# Residue Replacements in a Minibinder Against Desulfoferrodoxin

A tyrosine followed directly by two glutamates marks the target site: an aromatic face beside a patch of negative charge. The target is desulfoferrodoxin from Bacillota, one of a family of iron proteins that help anaerobic bacteria dispose of superoxide. The binder is a 69-residue minibinder. Every structure and every outcome reported here was computed, not measured.

Target sequence: MDPKLFYQCNDCNAVLLELNGTLTQYCNHSQTLLAPNTVDATKEKHLPVLVFSDHQLQVKVGSIPHPMTTDHSILWIFVQTRNGGQYVQLTPEHPPEVFFTVESLDVIRVYAYCDVHGLWMVNNAELDYEEIVCSPEFPQGCIE

Starting binder sequence: SEIESVRIDGKIYRTLRQFPYEEEPGKWIWLLRMQHPDSGKVHDYVLIKYRDPSGRTRYRLKKRRQHSQ

Predicted complex (target, then binder):
Amino acid sequence: MDPKLFYQCNDCNAVLLELNGTLTQYCNHSQTLLAPNTVDATKEKHLPVLVFSDHQLQVKVGSIPHPMTTDHSILWIFVQTRNGGQYVQLTPEHPPEVFFTVESLDVIRVYAYCDVHGLWMVNNAELDYEEIVCSPEFPQGCIE
Amino acid sequence: SEIESVRIDGKIYRTLRQFPYEEEPGKWIWLLRMQHPDSGKVHDYVLIKYRDPSGRTRYRLKKRRQHSQ
Repeated sequence: MDPKLFYQCNDCNAVLLELNGTLTQYCNHSQTLLAPNTVDATKEKHLPVLVFSDHQLQVKVGSIPHPMTTDHSILWIFVQTRNGGQYVQLTPEHPPEVFFTVESLDVIRVYAYCDVHGLWMVNNAELDYEEIVCSPEFPQGCIE
Repeated sequence: SEIESVRIDGKIYRTLRQFPYEEEPGKWIWLLRMQHPDSGKVHDYVLIKYRDPSGRTRYRLKKRRQHSQ
């Protein structure tokens, strides 16, 4: 199921985070689900890159650094965890990256919001991990 | 939904920590921290339970590259 965390107000463009309940008409206008990874733009500059180390996550946006100017920048990064999340706002002149104190097993998704190209997201579980081939001599596969 | 251990190449890796969640209907993911039974080395893994096109339940196991916990 696609995550339904962020919505954008159709009138004022405010981005809203739905914590519990259902967002109703806010600001006297409807809100639209802010779907990640839907804008046709350079993925290499927008998809978050995750580098885990001892109790730390470095998030870079992206594999090629995104511009950070007043007209075109990554505005914020959000790390969704098993029991919550961490939000960091960025400003122009700063690198498009943030260091988070978080356990690697707690991270579900990481979002980055570009003021021009919208919301971008990676699933931690879908990153480029080394595939482990289960032995065919064990009919139950990798699970007991 | 708990996974106590995982068999890899004849070895039984013990699950130290796990975080299961349903990514979408019929697709479950476990973020796992597991210990090698002989060396004691600890690594992080992703286990994915899904249905193939024939409707059979399948598992994929992946190991996090270049980082161990």

The tyrosine is Tyr129 of the target, followed by Glu130 and Glu131. Nearby lie the target's Phe52, the helical stretch Ser104 to Asp106, and a strand-like run from Ile132 to Ser135. In the starting model, binder strand 5 paired with this run, while strands 2 to 4 covered Leu105, Ile108 and Ala125. Each step below was compared with the parent sequence, meaning the best design up to that point.

## Y21F + D52L + H67R + S68R

This step joined replacements on strand 2 (Y21F), strand 4 (D52L) and the C-terminal loop (H67R, S68R). The combination scored below the parent sequence, which was kept. Binder His67 had packed against the target's Phe52 and hydrogen-bonded to its backbone; Arg67 only grazed Asp128. Phe21 still packed on Ile108, and positions 52 and 68 had no steady target contact before or after. Losing the histidine's contacts may have contributed, but four changes came together.

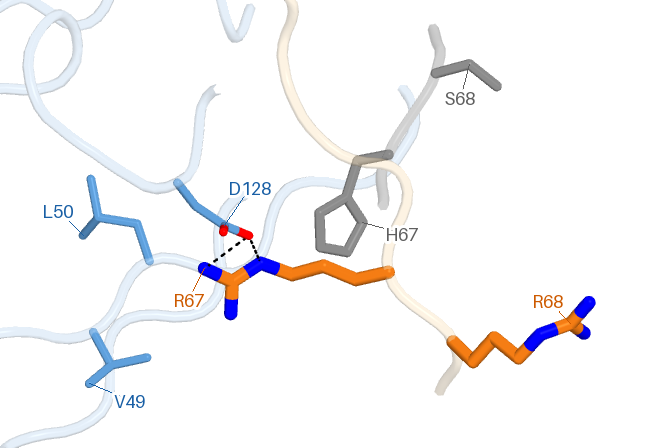
Close-up of H67R and S68R, with the old side chains in gray, the new ones in orange and target residues Val49, Leu50 and Asp128 in blue; the old binder is laid onto the new pose. Throughout, dashed lines are the polar contacts of just the one model drawn; the text counts only contacts that most of the models share.

## R7N + R64Q

The next replacements fell on strand 1 (R7N) and strand 5 (R64Q). Together they were predicted to stabilize the complex, and both were carried forward. Arg7 had packed on the target's Phe138 and formed a salt bridge with Glu144, whereas Asn7 made only slight contact with Cys142. Arg64 had packed on Phe52 and Tyr129 and hydrogen-bonded to Tyr129; Gln64 kept the Tyr129 packing and hydrogen-bonded to Asn124. The binder also shifted, and Arg65 lost its salt bridge with Asp128. The neutral amide of glutamine may suit Asn124, but the contacts do not fully explain a gain that came with lost salt bridges.

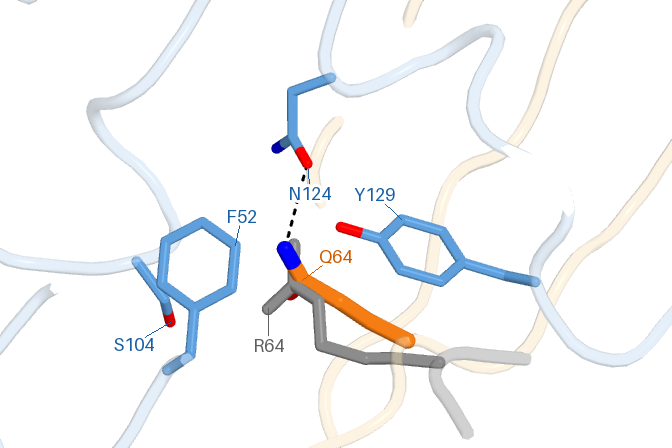
Close-up of R64Q with target residues Phe52, Ser104, Asn124 and Tyr129.

## Y59W + K62Y

Two strand 5 residues became larger aromatics or changed character: Y59W and K62Y. The modelled interface deteriorated badly, so the parent sequence stayed. Trp59 gained packing on the target's Ile143, where Tyr59 had no steady contact. Lys62 had hydrogen-bonded to the backbone of Ala125 and Leu127 while lying along Tyr129 and Glu131. Tyr62 packed on Tyr129, Glu130 and Glu131 but made neither hydrogen bond. A likely factor is the loss of a positive charge beside two glutamates, though the pair was not separated.

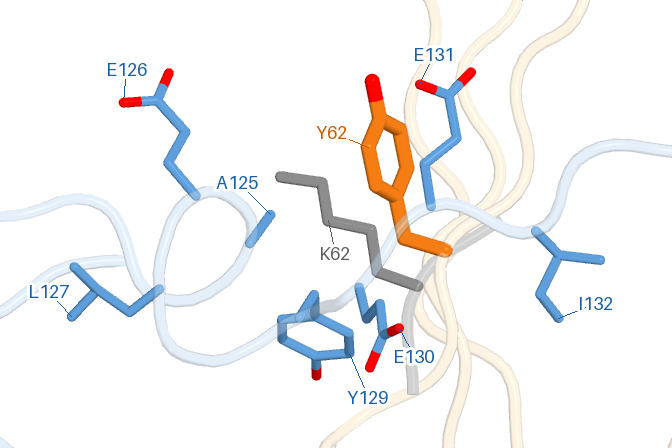
Close-up of K62Y with target residues Ala125, Glu126, Leu127, Tyr129, Glu130, Glu131 and Ile132.

## Y21F + R56K

Here Y21F on strand 2 was paired with R56K on strand 5. The step was expected to hurt binding, and neither change was kept. Phe21 packed on the target's Ile108 just as Tyr21 had. Lys56 even formed a salt bridge with Glu137, where Arg56 had made no steady contact. The listed contacts therefore do not explain the result; the missing tyrosine hydroxyl is one possible cause.

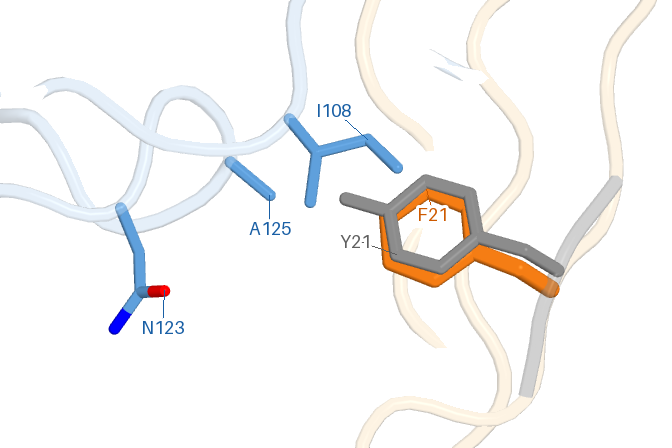
Close-up of Y21F with target residues Ile108, Asn123 and Ala125.

## S1Q + I8A

S1Q changed the N-terminal loop and I8A trimmed a side chain on strand 1. This pair scored above the parent sequence and became part of it. Ile8 had packed on the target's Ile132; Ala8 gave up that packing, and its backbone hydrogen-bonded to Ser135. Neighboring Asn7 gained backbone pairing with Ser135 and packing on Phe138 and Cys142. Position 1 had no steady target contact either way. The smaller alanine may have let strand 1 settle closer to the target.

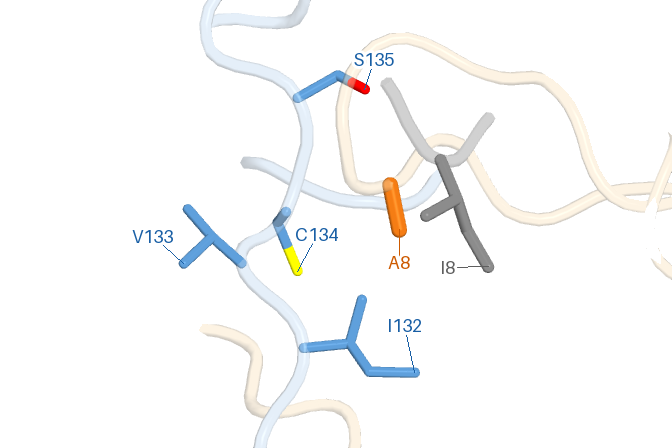
Close-up of I8A with target residues Ile132, Val133, Cys134 and Ser135.

## E24M + Q64M

Methionine replaced Glu24 on strand 2 and Gln64 on strand 5. The double change was predicted to destabilize the complex and was dropped. Met64 still packed on the target's Phe52 and Tyr129 but lost the hydrogen bond to Asn124, which a nonpolar side chain could not be expected to replace. Glu24 had packed on Met1, while Met24 only skimmed Glu126. Binder Lys27 also lost its salt bridge with Glu126, so the fault cannot be assigned to one position.

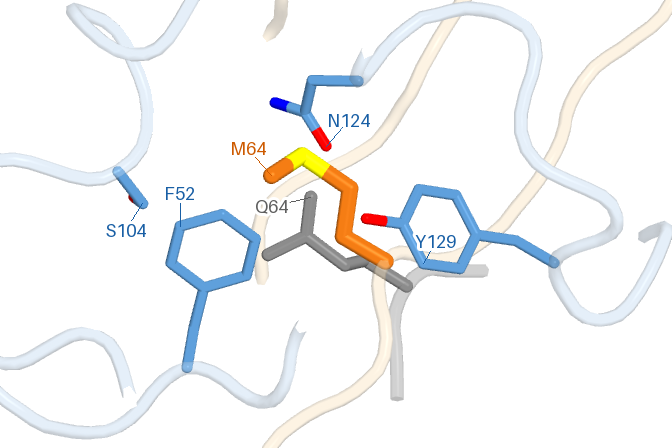
Close-up of Q64M with target residues Phe52, Ser104, Asn124 and Tyr129.

## N7R + A8F + I48E + R60V

N7R and A8F altered strand 1, I48E strand 4 and R60V strand 5. The result scored far below the parent sequence, which remained in place. Arg7 kept its packing on the target's Phe138 and its backbone pairing with Cys142, but lost the pairing with Ser135. Phe8 packed on Ile132, without the backbone hydrogen bond that Ala8 had made to Ser135. Ile48 had made only light contact, as did Glu48. Val60 rested on Glu131, where Arg60 had formed a salt bridge. An uncharged valine could not make that ionic contact, one plausible loss among several.

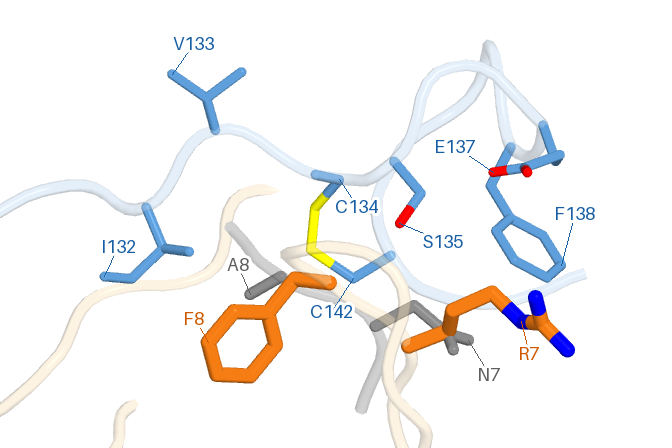
Close-up of N7R and A8F with target residues Ile132, Val133, Cys134, Ser135, Glu137, Phe138 and Cys142.

## D9W + E23W

Tryptophan took the place of Asp9, in the loop after strand 1, and of Glu23 on strand 2. By a wide margin, the modelled interface deteriorated, and the parent sequence was retained. Trp9 packed on the target's Val133, Cys134 and Ser135, replacing the backbone pairing between Asp9 and Val133. Trp23 packed on Arg109, Asn123 and Glu126, in place of Glu23's salt bridge with Arg109. Meanwhile, Asn7 and Ala8 lost their hydrogen bonds to Ser135. The bulk of the new side chains may have displaced strand 1, despite the added packing.

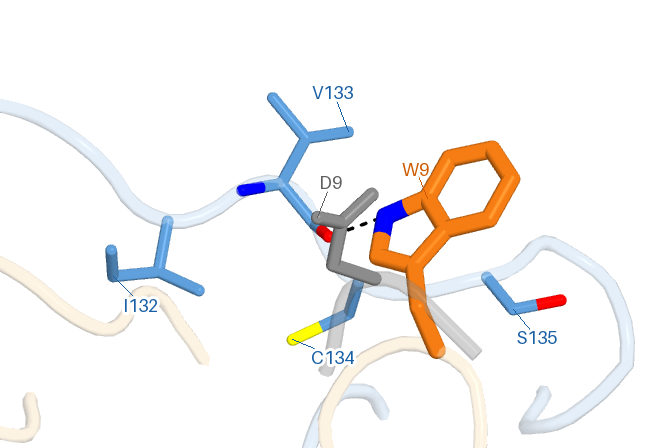
Close-up of D9W with target residues Ile132, Val133, Cys134 and Ser135.

## A8H + F19S

A8H enlarged a strand 1 side chain, while F19S shortened one on strand 2. The complex was predicted to be less stable than the parent, and the step was not kept. His8 packed on the target's Ile132, but Ala8's backbone hydrogen bond to Ser135 disappeared. Phe19 had packed on Arg82 and Leu105; Ser19 hydrogen-bonded to Arg82 and to the backbone of Leu105, keeping only the Leu105 packing. Serine offers much less nonpolar surface, which may have outweighed its new polar contacts.

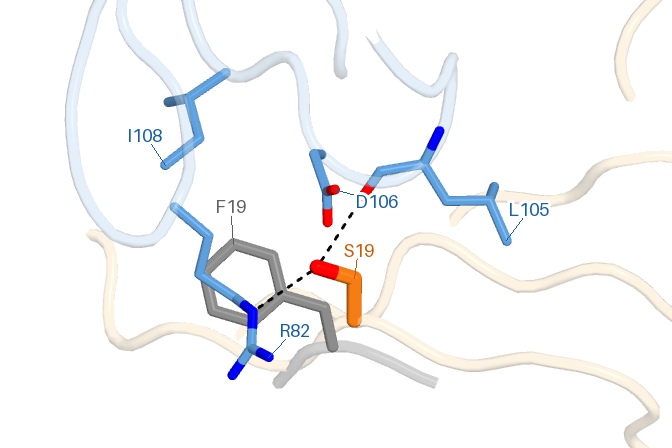
Close-up of F19S with target residues Arg82, Leu105, Asp106 and Ile108.

## D9S + R33M

D9S altered the loop after strand 1, and R33M a strand 3 residue facing the target's Leu105. The pair scored below the parent sequence and was set aside. Asp9's backbone pairing with Val133 gave way to a hydrogen bond from the Ser9 side chain to the Val133 backbone. Met33 packed on Leu105, as Arg33 had. Asn7 lost its packing on Cys142, and Ala8 its hydrogen bond to Ser135. These strand 1 losses may account for part of the decline.

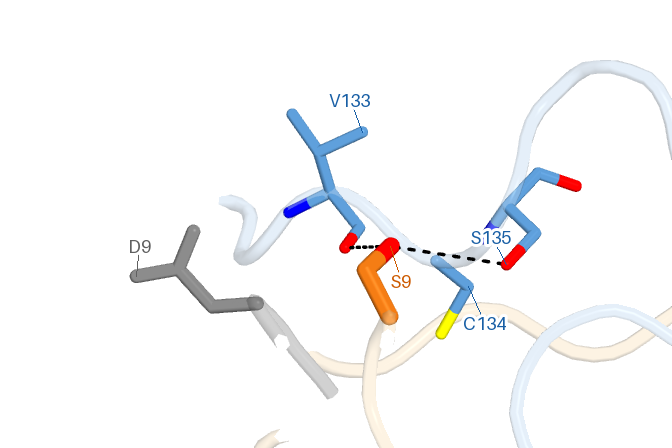
Close-up of D9S with target residues Val133, Cys134 and Ser135, the old binder laid onto the new pose.

## I3V + R17W + F19Q + Q64A

This step combined I3V in the N-terminal loop, R17W and F19Q on strand 2, and Q64A on strand 5. It was expected to hurt binding severely, and the parent sequence was unchanged. Val3 lost Ile3's packing on the target's Ile143. Trp17 still packed on Leu105, and Gln19 kept its packing on Arg82 and Leu105 while adding a hydrogen bond to Arg82. Ala64 retained only Tyr129, losing Phe52 and Asn124. Shorter side chains at positions 3 and 64 probably left contacts unfilled, though their separate effects are unknown.

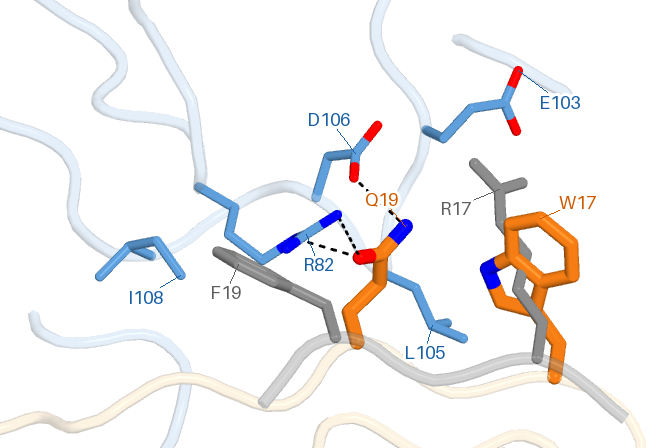
Close-up of F19Q and R17W with target residues Arg82, Glu103, Leu105, Asp106 and Ile108.

## N7R + D44E

N7R returned arginine to strand 1, alongside D44E on strand 4. The combination was predicted to destabilize the complex strongly and was discarded. Asn7 had paired with the target's Ser135 and Cys142 through its backbone, and its side chain had hydrogen-bonded to the Cys142 backbone. Arg7 kept only the Cys142 pairing and the packing on Phe138. Glu44 reproduced Asp44's hydrogen bond to Ser104 and its packing on Leu105. The recorded losses thus point toward the larger, charged residue at position 7, without proving it responsible.

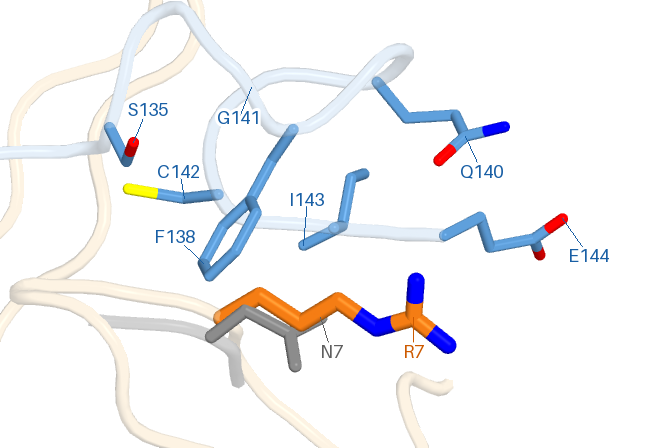
Close-up of N7R with target residues Ser135, Phe138, Gln140, Gly141, Cys142, Ile143 and Glu144.

## A8H + Q64L

Histidine at strand 1 position 8 was combined with leucine at strand 5 position 64. Measured against the parent sequence, the modelled interface deteriorated, so neither replacement advanced. His8 packed on the target's Ile132 and hydrogen-bonded to the Val133 backbone, but the link to Ser135 was gone. Asn7 also lost its packing on Phe138 and Cys142. Leu64 kept Phe52 and Tyr129 but not the hydrogen bond to Asn124, a loss consistent with its nonpolar side chain.

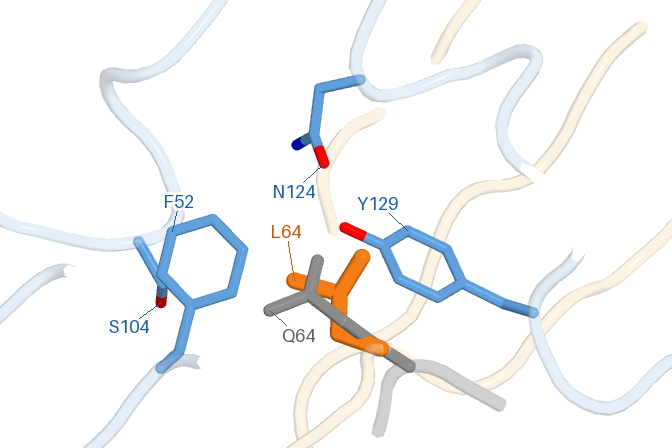
Close-up of Q64L with target residues Phe52, Ser104, Asn124 and Tyr129.

## F19W + K62H

F19W widened an aromatic on strand 2, and K62H replaced a lysine on strand 5. The double replacement scored far below the parent sequence and went no further. Trp19 held on to the target's Arg82 but lost Leu105. His62 packed on Tyr129 and Glu131 but made neither of Lys62's hydrogen bonds to the backbone of Ala125 and Leu127. Histidine is shorter than lysine and usually carries less positive charge, which may suit this acidic edge poorly.

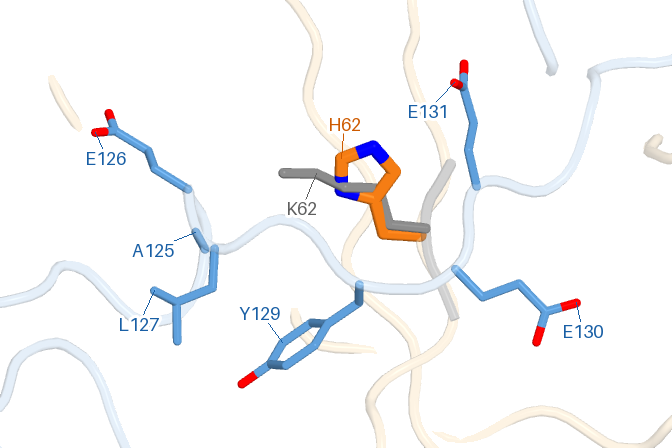
Close-up of K62H with target residues Ala125, Glu126, Leu127, Tyr129, Glu130 and Glu131.

## A8S + L32Y

A8S made a small strand 1 residue polar, and L32Y introduced an aromatic on strand 3. This step was predicted to destabilize the complex by a large margin, leaving the parent sequence as it was. The binder moved: Ser8 paired with the target's Pro136 and hydrogen-bonded to the backbone of Phe138, Pro139 and Gly141. Tyr32 packed on Phe138, whereas Leu32 had only brushed Leu105. Ile3 lost Ile143, Val6 lost Cys142, and Asn7 lost its Ser135 pairing. The new contacts evidently did not compensate in the model, and the contact list does not show why.

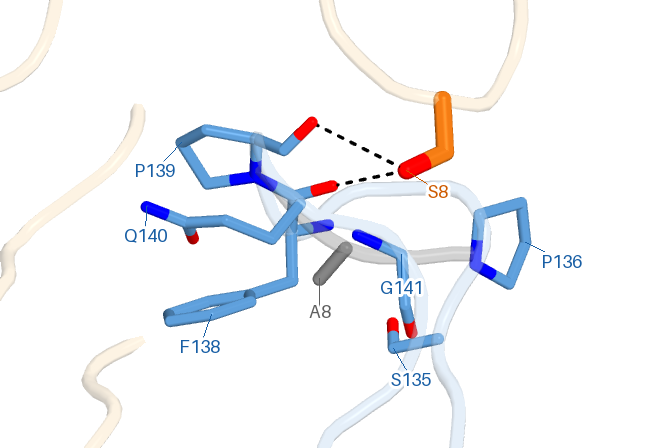
Close-up of A8S with target residues Ser135, Pro136, Phe138, Pro139, Gln140 and Gly141, the old binder laid onto the new pose.

## P20G + E23L + W30Y + H43V

P20G and E23L changed strand 2, W30Y strand 3 and H43V strand 4. The modelled interface improved, and all four replacements were carried forward. Glu23 had formed a salt bridge with the target's Arg109 and a hydrogen bond to Asn123. Leu23 packed on Asn123 and Glu126, and its backbone hydrogen-bonded to Arg109. The other three positions had no steady target contact before or after. Removing a negative charge near Glu126 may have helped, but the gain belongs to the group.

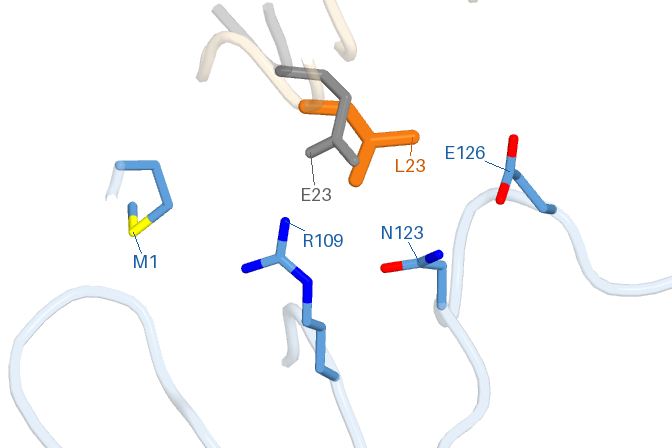
Close-up of E23L with target residues Met1, Arg109, Asn123 and Glu126.

## D9Y + V46A + Q64R + R65E

D9Y altered the loop after strand 1, V46A strand 4, and Q64R and R65E strand 5. Together they scored far below the parent sequence, which was retained. The model did not place the new side chains reliably, so their contacts cannot be read. Before the change, Val46 packed on the target's Ala125 and Tyr129, Gln64 hydrogen-bonded to Asn124 and Tyr129, and Arg65 formed a salt bridge with Asp54. Glu65 would set a negative charge against that aspartate, a plausible source of repulsion.

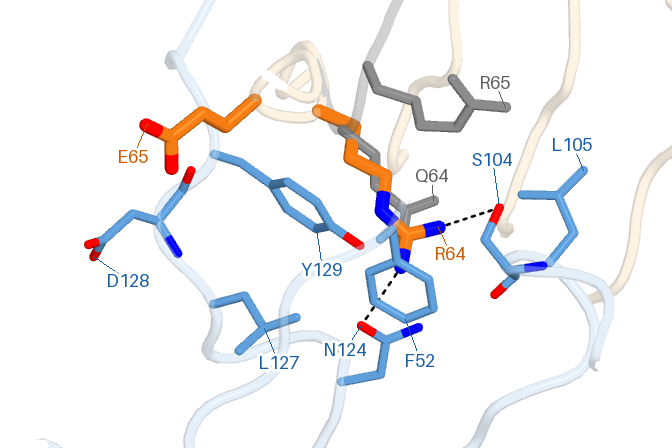
Close-up of Q64R and R65E with target residues Phe52, Ser104, Leu105, Asn124, Leu127, Asp128 and Tyr129.

## The Overall Best Design

The best design was the parent sequence carrying R7N, R64Q, S1Q, I8A, P20G, E23L, W30Y and H43V. It scored far above the starting sequence, with a confidently modelled interface.

Final binder sequence: QEIESVNADGKIYRTLRQFGYELEPGKWIYLLRMQHPDSGKVVDYVLIKYRDPSGRTRYRLKKQRQHSQ

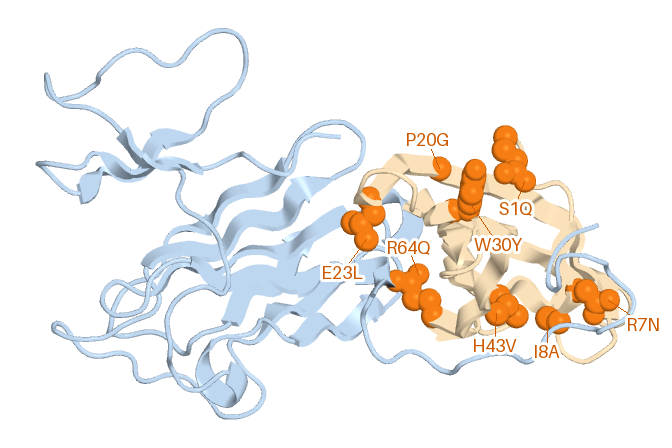
The whole final complex, with the target in pale blue, the binder in pale orange and the side chains that differ from the start as orange spheres.

## What This Target Wants From a Binder

The predictions favor a positively charged strand 5 along the target's acidic edge. Lysine at position 62 reached the backbone of Ala125 and Leu127, and tyrosine and histidine there both appeared in strongly unfavorable steps. Arg60 and Arg65 matched Glu131 and Asp54; valine and glutamate, respectively, fared poorly in combinations. Position 64 favored glutamine, which packed on Phe52 and Tyr129 and hydrogen-bonded to Asn124. Steps placing methionine, leucine, alanine or arginine there all scored lower.

On strand 1, the predictions favor a compact fit: asparagine at position 7 and alanine at position 8. Arginine at 7, and phenylalanine, histidine or serine at 8, all came with losses. Asp9 was also best left alone, since tryptophan, serine and tyrosine each accompanied a decline.

On strand 2, Phe19 supplied nonpolar surface near Arg82, Leu105 and Ile108; serine, glutamine and tryptophan did not improve on it in their combinations. Tyr21 was favored over phenylalanine in two steps, for reasons the contacts leave open. Leucine at 23 belonged to a favorable group, while tryptophan belonged to an unfavorable one.

The features to avoid are negative charge facing the target's acidic residues, bulk on strand 1, and nonpolar replacements where a side chain hydrogen-bonds. Because every step changed several residues at once, these remain predicted preferences rather than isolated effects.